# Reading the interface between a minibinder and a thioesterase

The starting design is a helical minibinder of 83 residues that rests against strands and a loop of its target, a PaaI family thioesterase from Microvirga. All structures and outcomes here are computed predictions, and none comes from an experiment.

Target sequence: MSETLINNPFIDLLGVQIEHWDDGYVRARLNLQADHQNRSGVVHGGILTTLLDHVGSFSGLYCTTPGHARFCVTLSLTCNFVGQSKSGSIVAAGRRTAGGRNIYFAQSGILDLAGSVLATGTSVHRYRKGSENPQGVPVNLSDPTLSS

Starting binder: SSISPDSKIYAEAVAKWVREQIAQGNYGIIETAIEAVAEDAPEDKEMTLLALRKMLPVLKKAGDKDSKKLAKKVEKFIKEIEQ

Computed backbone of the complex, before any changes:
């Protein structure tokens, strides 16, 4: 629905699929491919960082207004990398834990399908102009300013 | 909006985060956050003042040059908002 109207080429290139998105919560899945992995077959930490930023930011970007989206910039992201995964699917989730109108705080995590934690994140995000309103701003699908 | 439990949680989260960023020397993003917090004043004066007042002692206690500059900026915003 709203994610299909968001131009997010880097996330789409990685193959990230949002499974559930609600106000203050998002869950996404990535089916691991060889290009997500280092030479040892372990998922790159950069992929995990990208997922944490994505679900952290999207936990505050929920928007159901047709043709609209909400955008932010990440002010800080702290990651802990605590496990490894070589194959299968990984699930990332983000939750908005606090916020004002212009800044929100999120917690995020990534698990494999066995329930093992691969990474955790804490992040702070600032809404871009207009996105502090839940109705968001109108989007042009070619807009290069879409945030992760 | 009004003073609410969510406003208190927000102000505490901001102050805690500011303390963490001071410890890491990340003053530029603190300044960005101060400006973003202050921009809420037309929409929710009480929540904004609560957040600014909560972070002010954190900045003053740090005592370094950059934190003192940020504390002065917060004080200036509080004064402007209260008038």
């Amino acid at each position: 629905m709203s994610e299909t109207l968001i131009n997010n080429p880097f996330i789409d290139l990685l193959g990230v699929q949002i499974e559930h998105w609600d106000d203050g919560y998002v869950r996404a899945r990535l089916n691991l491919q060889a290009d997500h992995q280092n030479r040892s077959g372990v998922v790159h930490g950069g992929i995990l960082t990208t997922l944490l930023d994505h679900v952290g930011s999207f936990s505050g970007l929920y928007c159901t207004t047709p043709g609209h989206a909400r955008f932010c910039v990440t002010l800080s992201l702290t990651c802990n990398f605590v496990g490894q995964s070589k194959s299968g699917s990984i699930v990332a989730a983000g939750r908005r834990t606090a916020g004002g109108r212009n800044i929100y705080f999120a917690q995020s995590g990534i698990l494999d399908l066995a329930g093992s934690v691969l990474a955790t994140g804490t992040s702070v995000h600032r809404y871009r102009k207009g996105s502090e309103n839940p109705q968001g701003v109108p989007v042009n699908l070619s807009d290069p300013t879409l945030s992760s | 909006s009004s003073i609410s439990p969510d406003s208190k949680i927000y102000a505490e989260a901001v102050a805690k985060w500011v303390r963490e960023q001071i410890a890491q020397g990340n003053y530029g993003i603190i300044e960005t956050a101060i400006e973003a917090v202050a921009e809420d004043a037309p929409e929710d004066k009480e929540m904004t003042l609560l957040a600014l007042r909560k972070m002010l002692p954190v900045l003053k206690k740090a005592g370094d040059k950059d934190s003192k500059k940020l504390a002065k900026k917060v004080e200036k915003f509080i004064k402007e908002i209260e008038q």

Binder helix 1 lays Y10, A13, V14 and W17 against target F105. Helix 2 meets target R101, N102, I103 and R126, while helix 3 reaches target G100. Each candidate is built from, and compared with, the best design so far, called the reference. Replacements are always in the binder.

## E43->Y

Problem: E43, in helix 2, lies against target R101. What happens with an aromatic ring in place of the acid?

Solution: Predicted binding is improved, and the candidate becomes the reference. Y43 also rests on R101, perhaps offering a broader surface to arginine's flat, charged end.

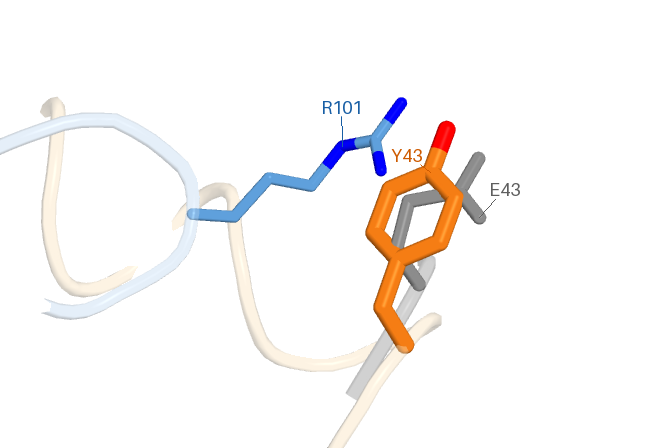
E43->Y beside target R101, with the old side chain gray, the new one orange and the target's residues blue. Throughout, dashed lines are the polar contacts of just the one model drawn; the text counts only contacts that most of the models share.

## A33->P

Problem: A33, in helix 2, only grazes target I103. How does proline fare?

Solution: It is expected to hurt badly and is discarded. P33 meets target V124 and binder Q21 hydrogen-bonds to target T78, but Y10 and A13 leave target F105, and W17 loses its hydrogen bond to target S76. Proline lacks a backbone NH and probably distorts the helix, shifting the binder.

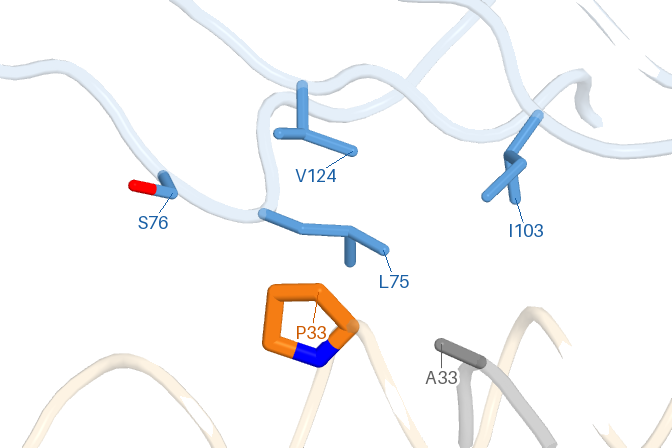
A33->P with target L75, S76, I103 and V124.

## V14->I, A36->V, M47->L

Problem: V14 touches target F105, and M47 touches target G100. A36 sits against target I103 and R126, its backbone hydrogen-bonded to target N102. Do these hydrophobic replacements suit the site?

Solution: Predicted binding is reduced, so the reference stays. I14 keeps F105, but L47 hardly reaches G100. V36 touches N102 without the hydrogen bond, and binder D40 loses its bond to the target R101 backbone. Valine may hold the helix off the loop, though its effect is not isolated.

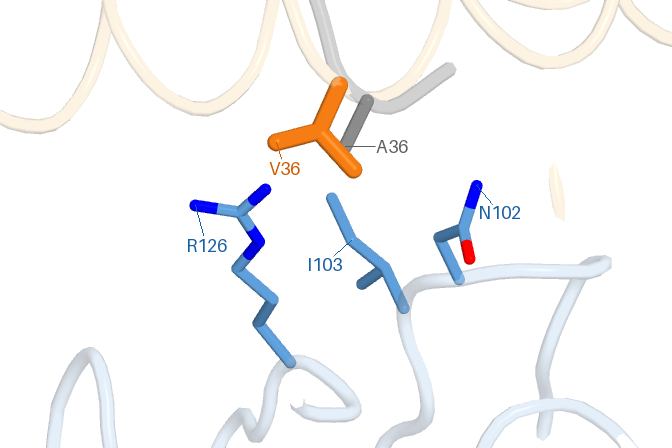
A36->V with target N102, I103 and R126.

## I29->V, A33->G, Y43->D

Problem: Along helix 2, I29 contacts target L75, A33 brushes target I103, and Y43 covers target R101. What comes of shrinking all three?

Solution: The set is predicted to destabilize the complex and is dropped. D43 forms a salt bridge with R101 and binder T32 reaches L75, but V29 and G33 make little or no contact. Binder A36 also loses its backbone bond to target N102. The new charge pair apparently cannot offset the losses.

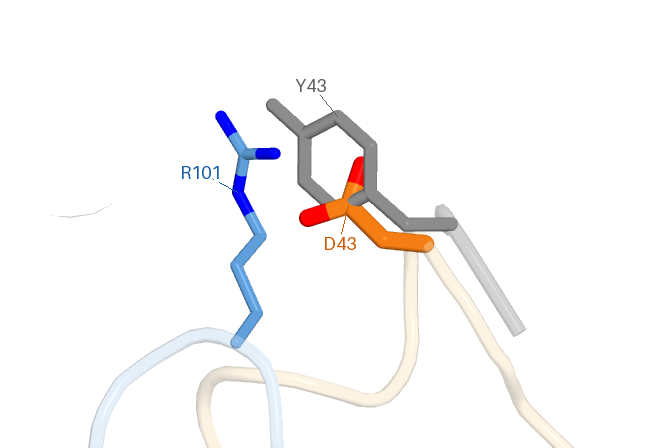
Y43->D with target R101.

## E39->K

Problem: E39, in helix 2, forms a salt bridge with target R126. What does reversing its charge do?

Solution: This is expected to hurt, and E39 stays. K39 merely skims target N102. The likely cost is trading an attractive pair for two neighboring positive charges.

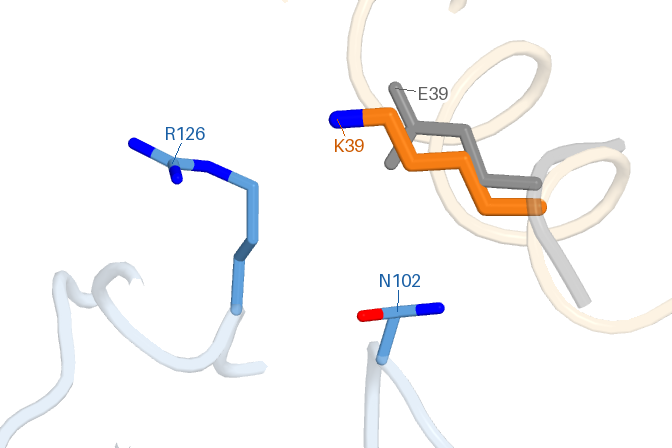
E39->K with target N102 and R126.

## Y10->L, V14->I, Y43->D

Problem: Y10 spans target G99, G100 and F105, V14 adjoins F105, and Y43 meets target R101. How does the binder respond to these replacements?

Solution: Predicted binding is sharply reduced, and none is kept. No reliable binding position emerges, so new contacts cannot be read. Removing two aromatic rings is a plausible cause.

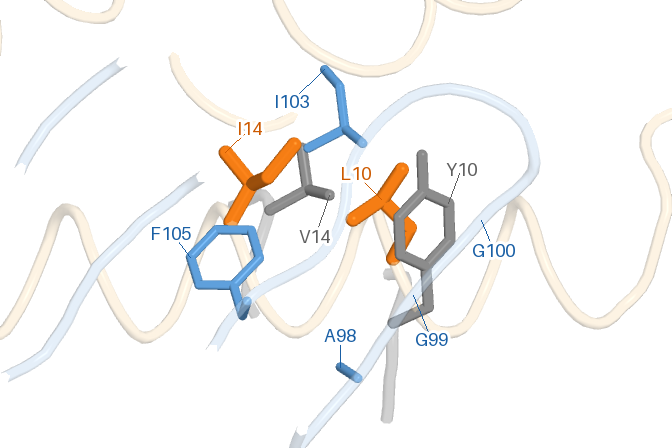
Y10->L and V14->I with target A98, G99, G100, I103 and F105.

## A13->K, I29->V

Problem: A13, in helix 1, touches target F105, and I29 touches target L75. What follows from lengthening one and shortening the other?

Solution: The pair is expected to help, and both enter the reference. K13 reaches target T97 and A98 as well as F105, while V29 only brushes L75. Lysine's long hydrocarbon stem may supply useful packing, but neither replacement is tested alone.

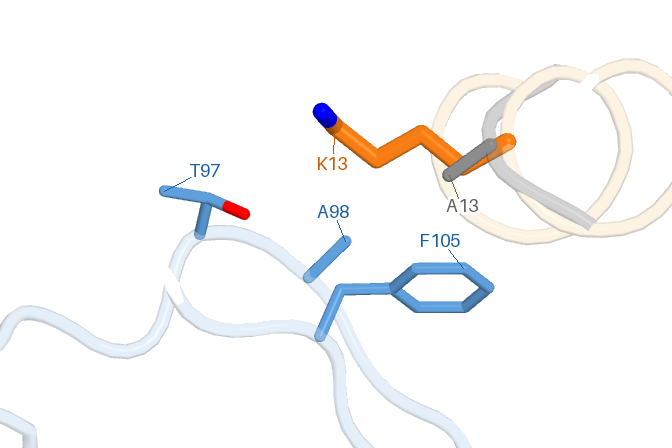
A13->K with target T97, A98 and F105.

## I9->W, D40->H

Problem: I9, in helix 1, grazes target A98. D40, in helix 2, lies against target R101 and hydrogen-bonds to its backbone and to target N102. How do rings fare here?

Solution: They are predicted to destabilize the complex severely and are set aside. The model cannot place the binder with confidence. Crowding by tryptophan or loss of the acid beside R101 could be responsible.

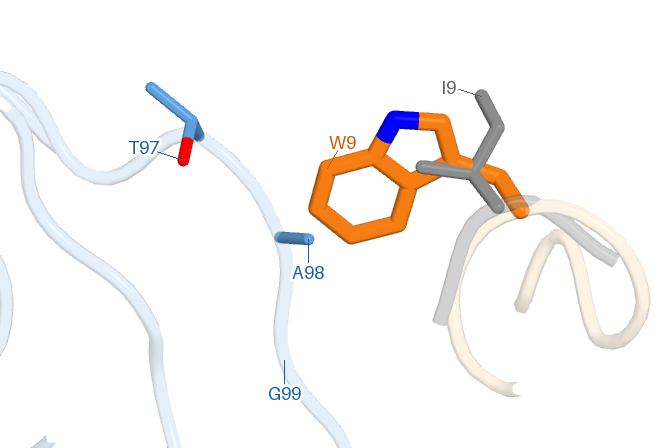
I9->W, with the candidate laid onto the earlier design's pose, near target T97, A98 and G99.

## P57->K

Problem: P57, in helix 3, has no lasting contact with the target. Does lysine make a difference?

Solution: Predicted binding is essentially unchanged, and P57 remains. K57 makes no lasting contact either, which probably explains the indifference.

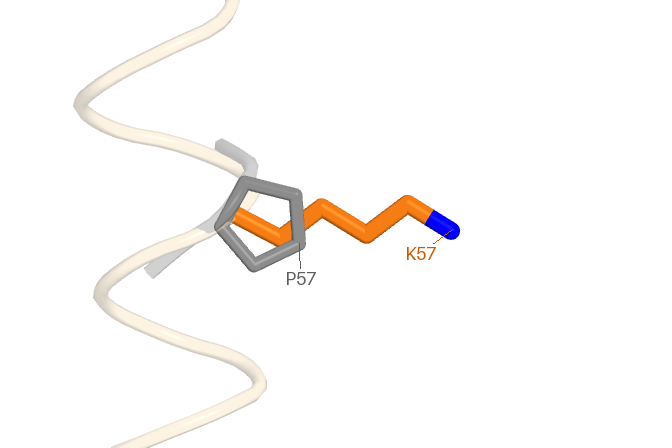
P57->K, with no target residue close enough to be drawn.

## Y10->N, D40->S, Y43->F

Problem: Y10 covers target G99, G100 and F105. D40 and Y43 both touch target R101, and D40 also bonds to target N102. What do smaller side chains bring?

Solution: They are expected to hurt greatly, so the reference holds. The binder's placement becomes uncertain. Losing the ring at 10 or the acid at 40 seems more disruptive than losing a hydroxyl at 43, but the effects cannot be separated.

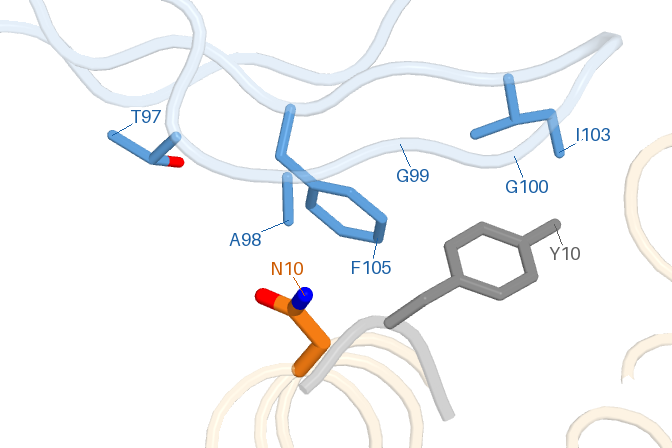
Y10->N, with the candidate laid onto the earlier design's pose, near target T97, A98, G99, G100, I103 and F105.

## A36->R, Y43->L

Problem: A36 nestles against target N102, I103 and R126, and Y43 against target R101. What happens with arginine and leucine?

Solution: Predicted binding is greatly reduced, and both are rejected. No dependable arrangement of the complex appears. Arginine may be too large for this spot and may repel R126, while leucine gives up the ring.

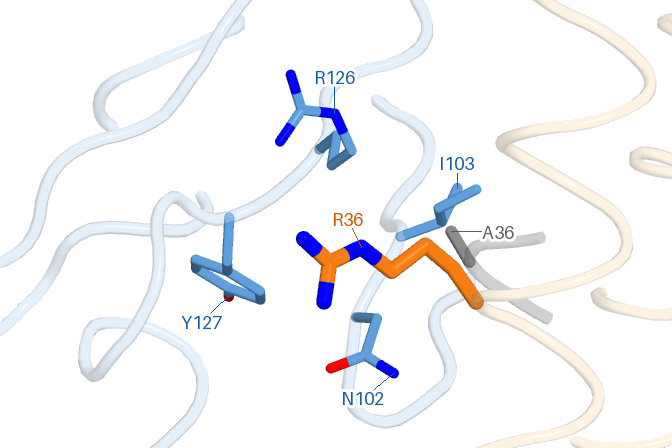
A36->R with target N102, I103, R126 and Y127.

## I9->V, K13->L, Y43->F

Problem: I9 skims target A98, K13 extends over target T97, A98 and F105, and Y43 meets target R101. How does this nonpolar set compare?

Solution: It is predicted to destabilize the complex strongly and is not kept. V9 has no steady partner, L13 retains only F105, and F43 stays on R101. Lost coverage of T97 and A98 may contribute, but the contacts do not fully explain so large a drop.

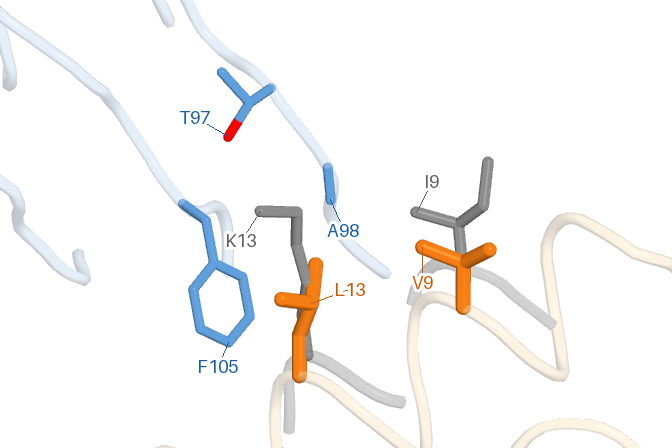
K13->L and I9->V with target T97, A98 and F105.

## V14->L, T32->S, A36->G

Problem: V14 contacts target F105. In helix 2, T32 and A36 lie against target R126, with A36 also touching target I103 and bonding to target N102. What does this redistribution of bulk do?

Solution: Predicted binding is improved, and all three join the reference. L14 keeps F105 and G36 keeps the backbone bond to N102. S32 makes hydrogen bonds to R126, including a backbone bond, and binder E35 gains a salt bridge with it, although K13 leaves target T97. Smaller residues may let helix 2 settle closer, but credit belongs to the set.

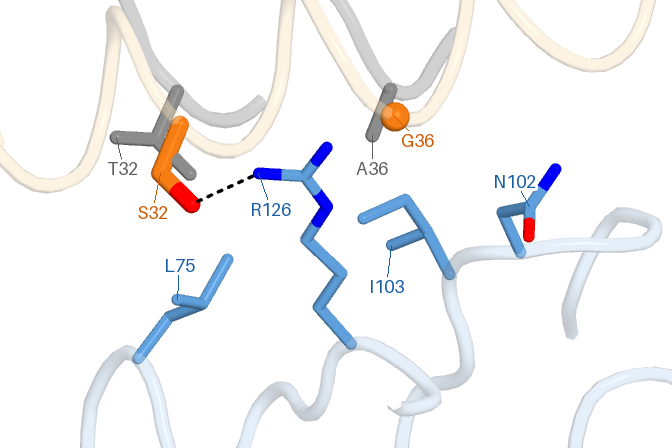
A36->G and T32->S with target L75, N102, I103 and R126.

## L14->V, V18->L, P57->K

Problem: L14 rests on target F105, while V18, in helix 1, and P57 lack steady target contacts. What is the effect of changing them together?

Solution: The combination is expected to hurt considerably and is discarded. V14 still touches F105, and L18 and K57 stay off the target, yet binder G36 loses its backbone bond to target N102. Since P57->K alone was neutral earlier, repacking around 14 and 18 is the likelier cause.

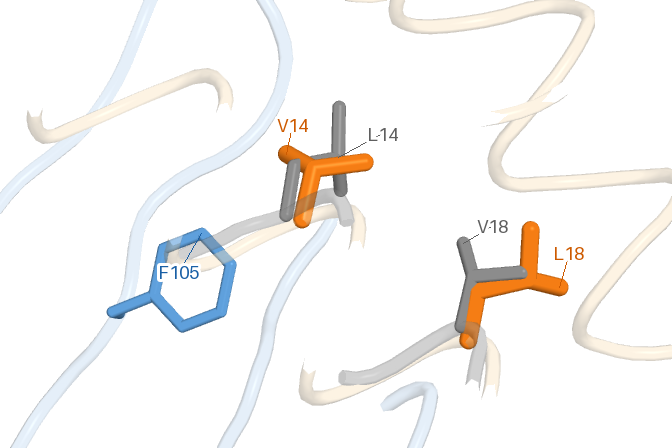
L14->V and V18->L with target F105.

## S7->D, E46->D, M47->R

Problem: S7, in helix 1, and E46, in helix 3, have no regular target partners, while M47 touches target G100. How do these charged replacements fare?

Solution: They are predicted to stabilize the complex and are carried into the reference. R47 stays on G100, neither aspartate engages the target, and binder D40 loses its hydrogen bonds to target R101 and N102. The contacts do not explain the gain.

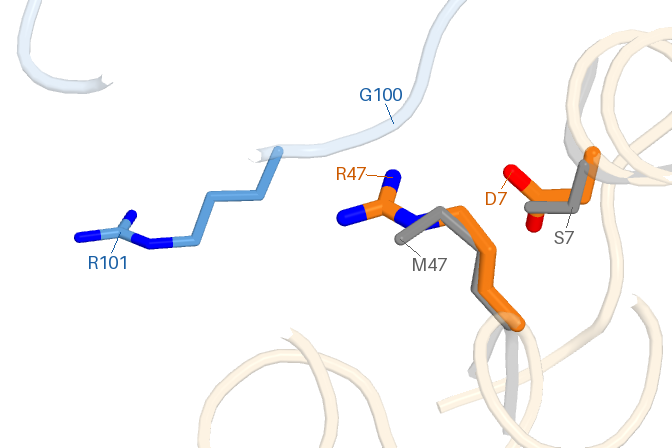
M47->R and S7->D with target G100 and R101.

## W17->Y

Problem: W17, in helix 1, covers target L75, S76, F105 and V124 and hydrogen-bonds to S76. How does a different aromatic compare?

Solution: Predicted binding is reduced, and W17 stays. Y17 preserves the hydrogen bond and most of the packing but misses L75, suggesting that tryptophan's larger surface matters.

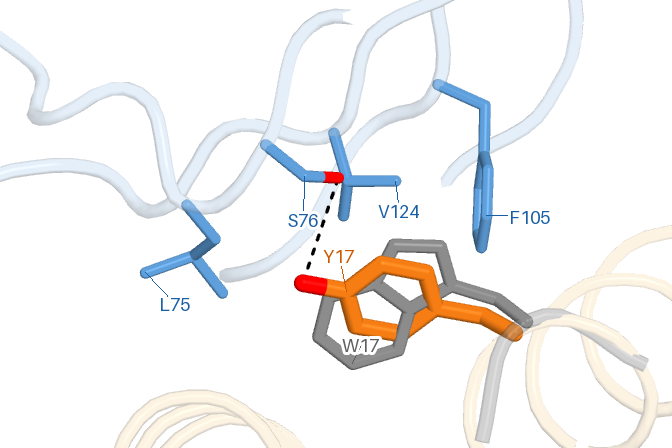
W17->Y with target L75, S76, F105 and V124.

## S32->E

Problem: S32 hydrogen-bonds to target R126. What does a negative charge do here?

Solution: Predicted binding is about the same, so S32 is retained. E32 keeps the backbone bond, forms a salt bridge with R126 and touches target L75. With binder E35 and E39 already pairing with R126, another acid may add little.

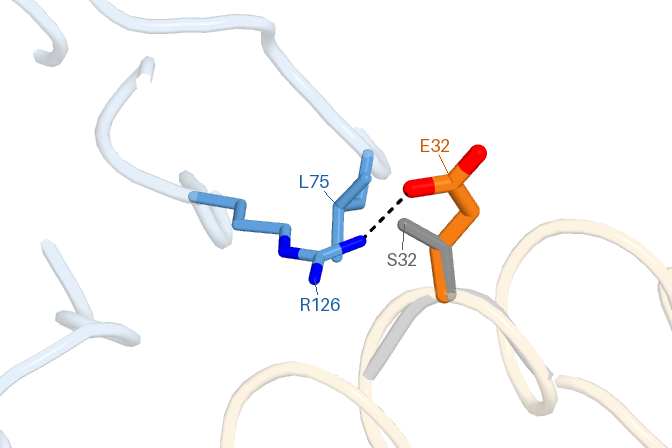
S32->E with target L75 and R126.

## What this target asks of a binder

The best design carries S7->D, A13->K, V14->L, I29->V, T32->S, A36->G, E43->Y, E46->D and M47->R. Its predicted binding is greatly improved over the start, and its interface is modelled with confidence.

Final binder: SSISPDDKIYAEKLAKWVREQIAQGNYGVIESAIEGVAEDAPYDKDRTLLALRKMLPVLKKAGDKDSKKLAKKVEKFIKEIEQ

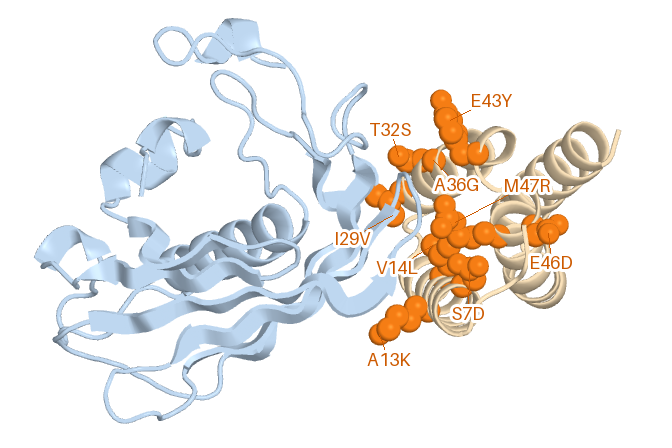
The final complex, with the target pale blue, the binder pale orange and side chains that differ from the start as orange spheres.

The predictions favor broad packing around target F105 from binder helix 1: aromatic Y10 beside the target's glycines, a long K13 reaching target A98, hydrophobic L14, and W17 extending to target L75, S76 and V124. On helix 2, they favor acidic E35 and E39 and polar S32 around target R126, a small residue at 36 whose backbone bonds to target N102, and D40 and Y43 against target R101. Binder V29 and R47 complete the interface at target L75 and G100.

They disfavor proline at binder position 33, lysine at 39 and tyrosine at 17. Bulk at 36 and removal of Y10 or D40 also look risky, though these appear only in combinations. An extra salt bridge does not by itself ensure better predicted binding.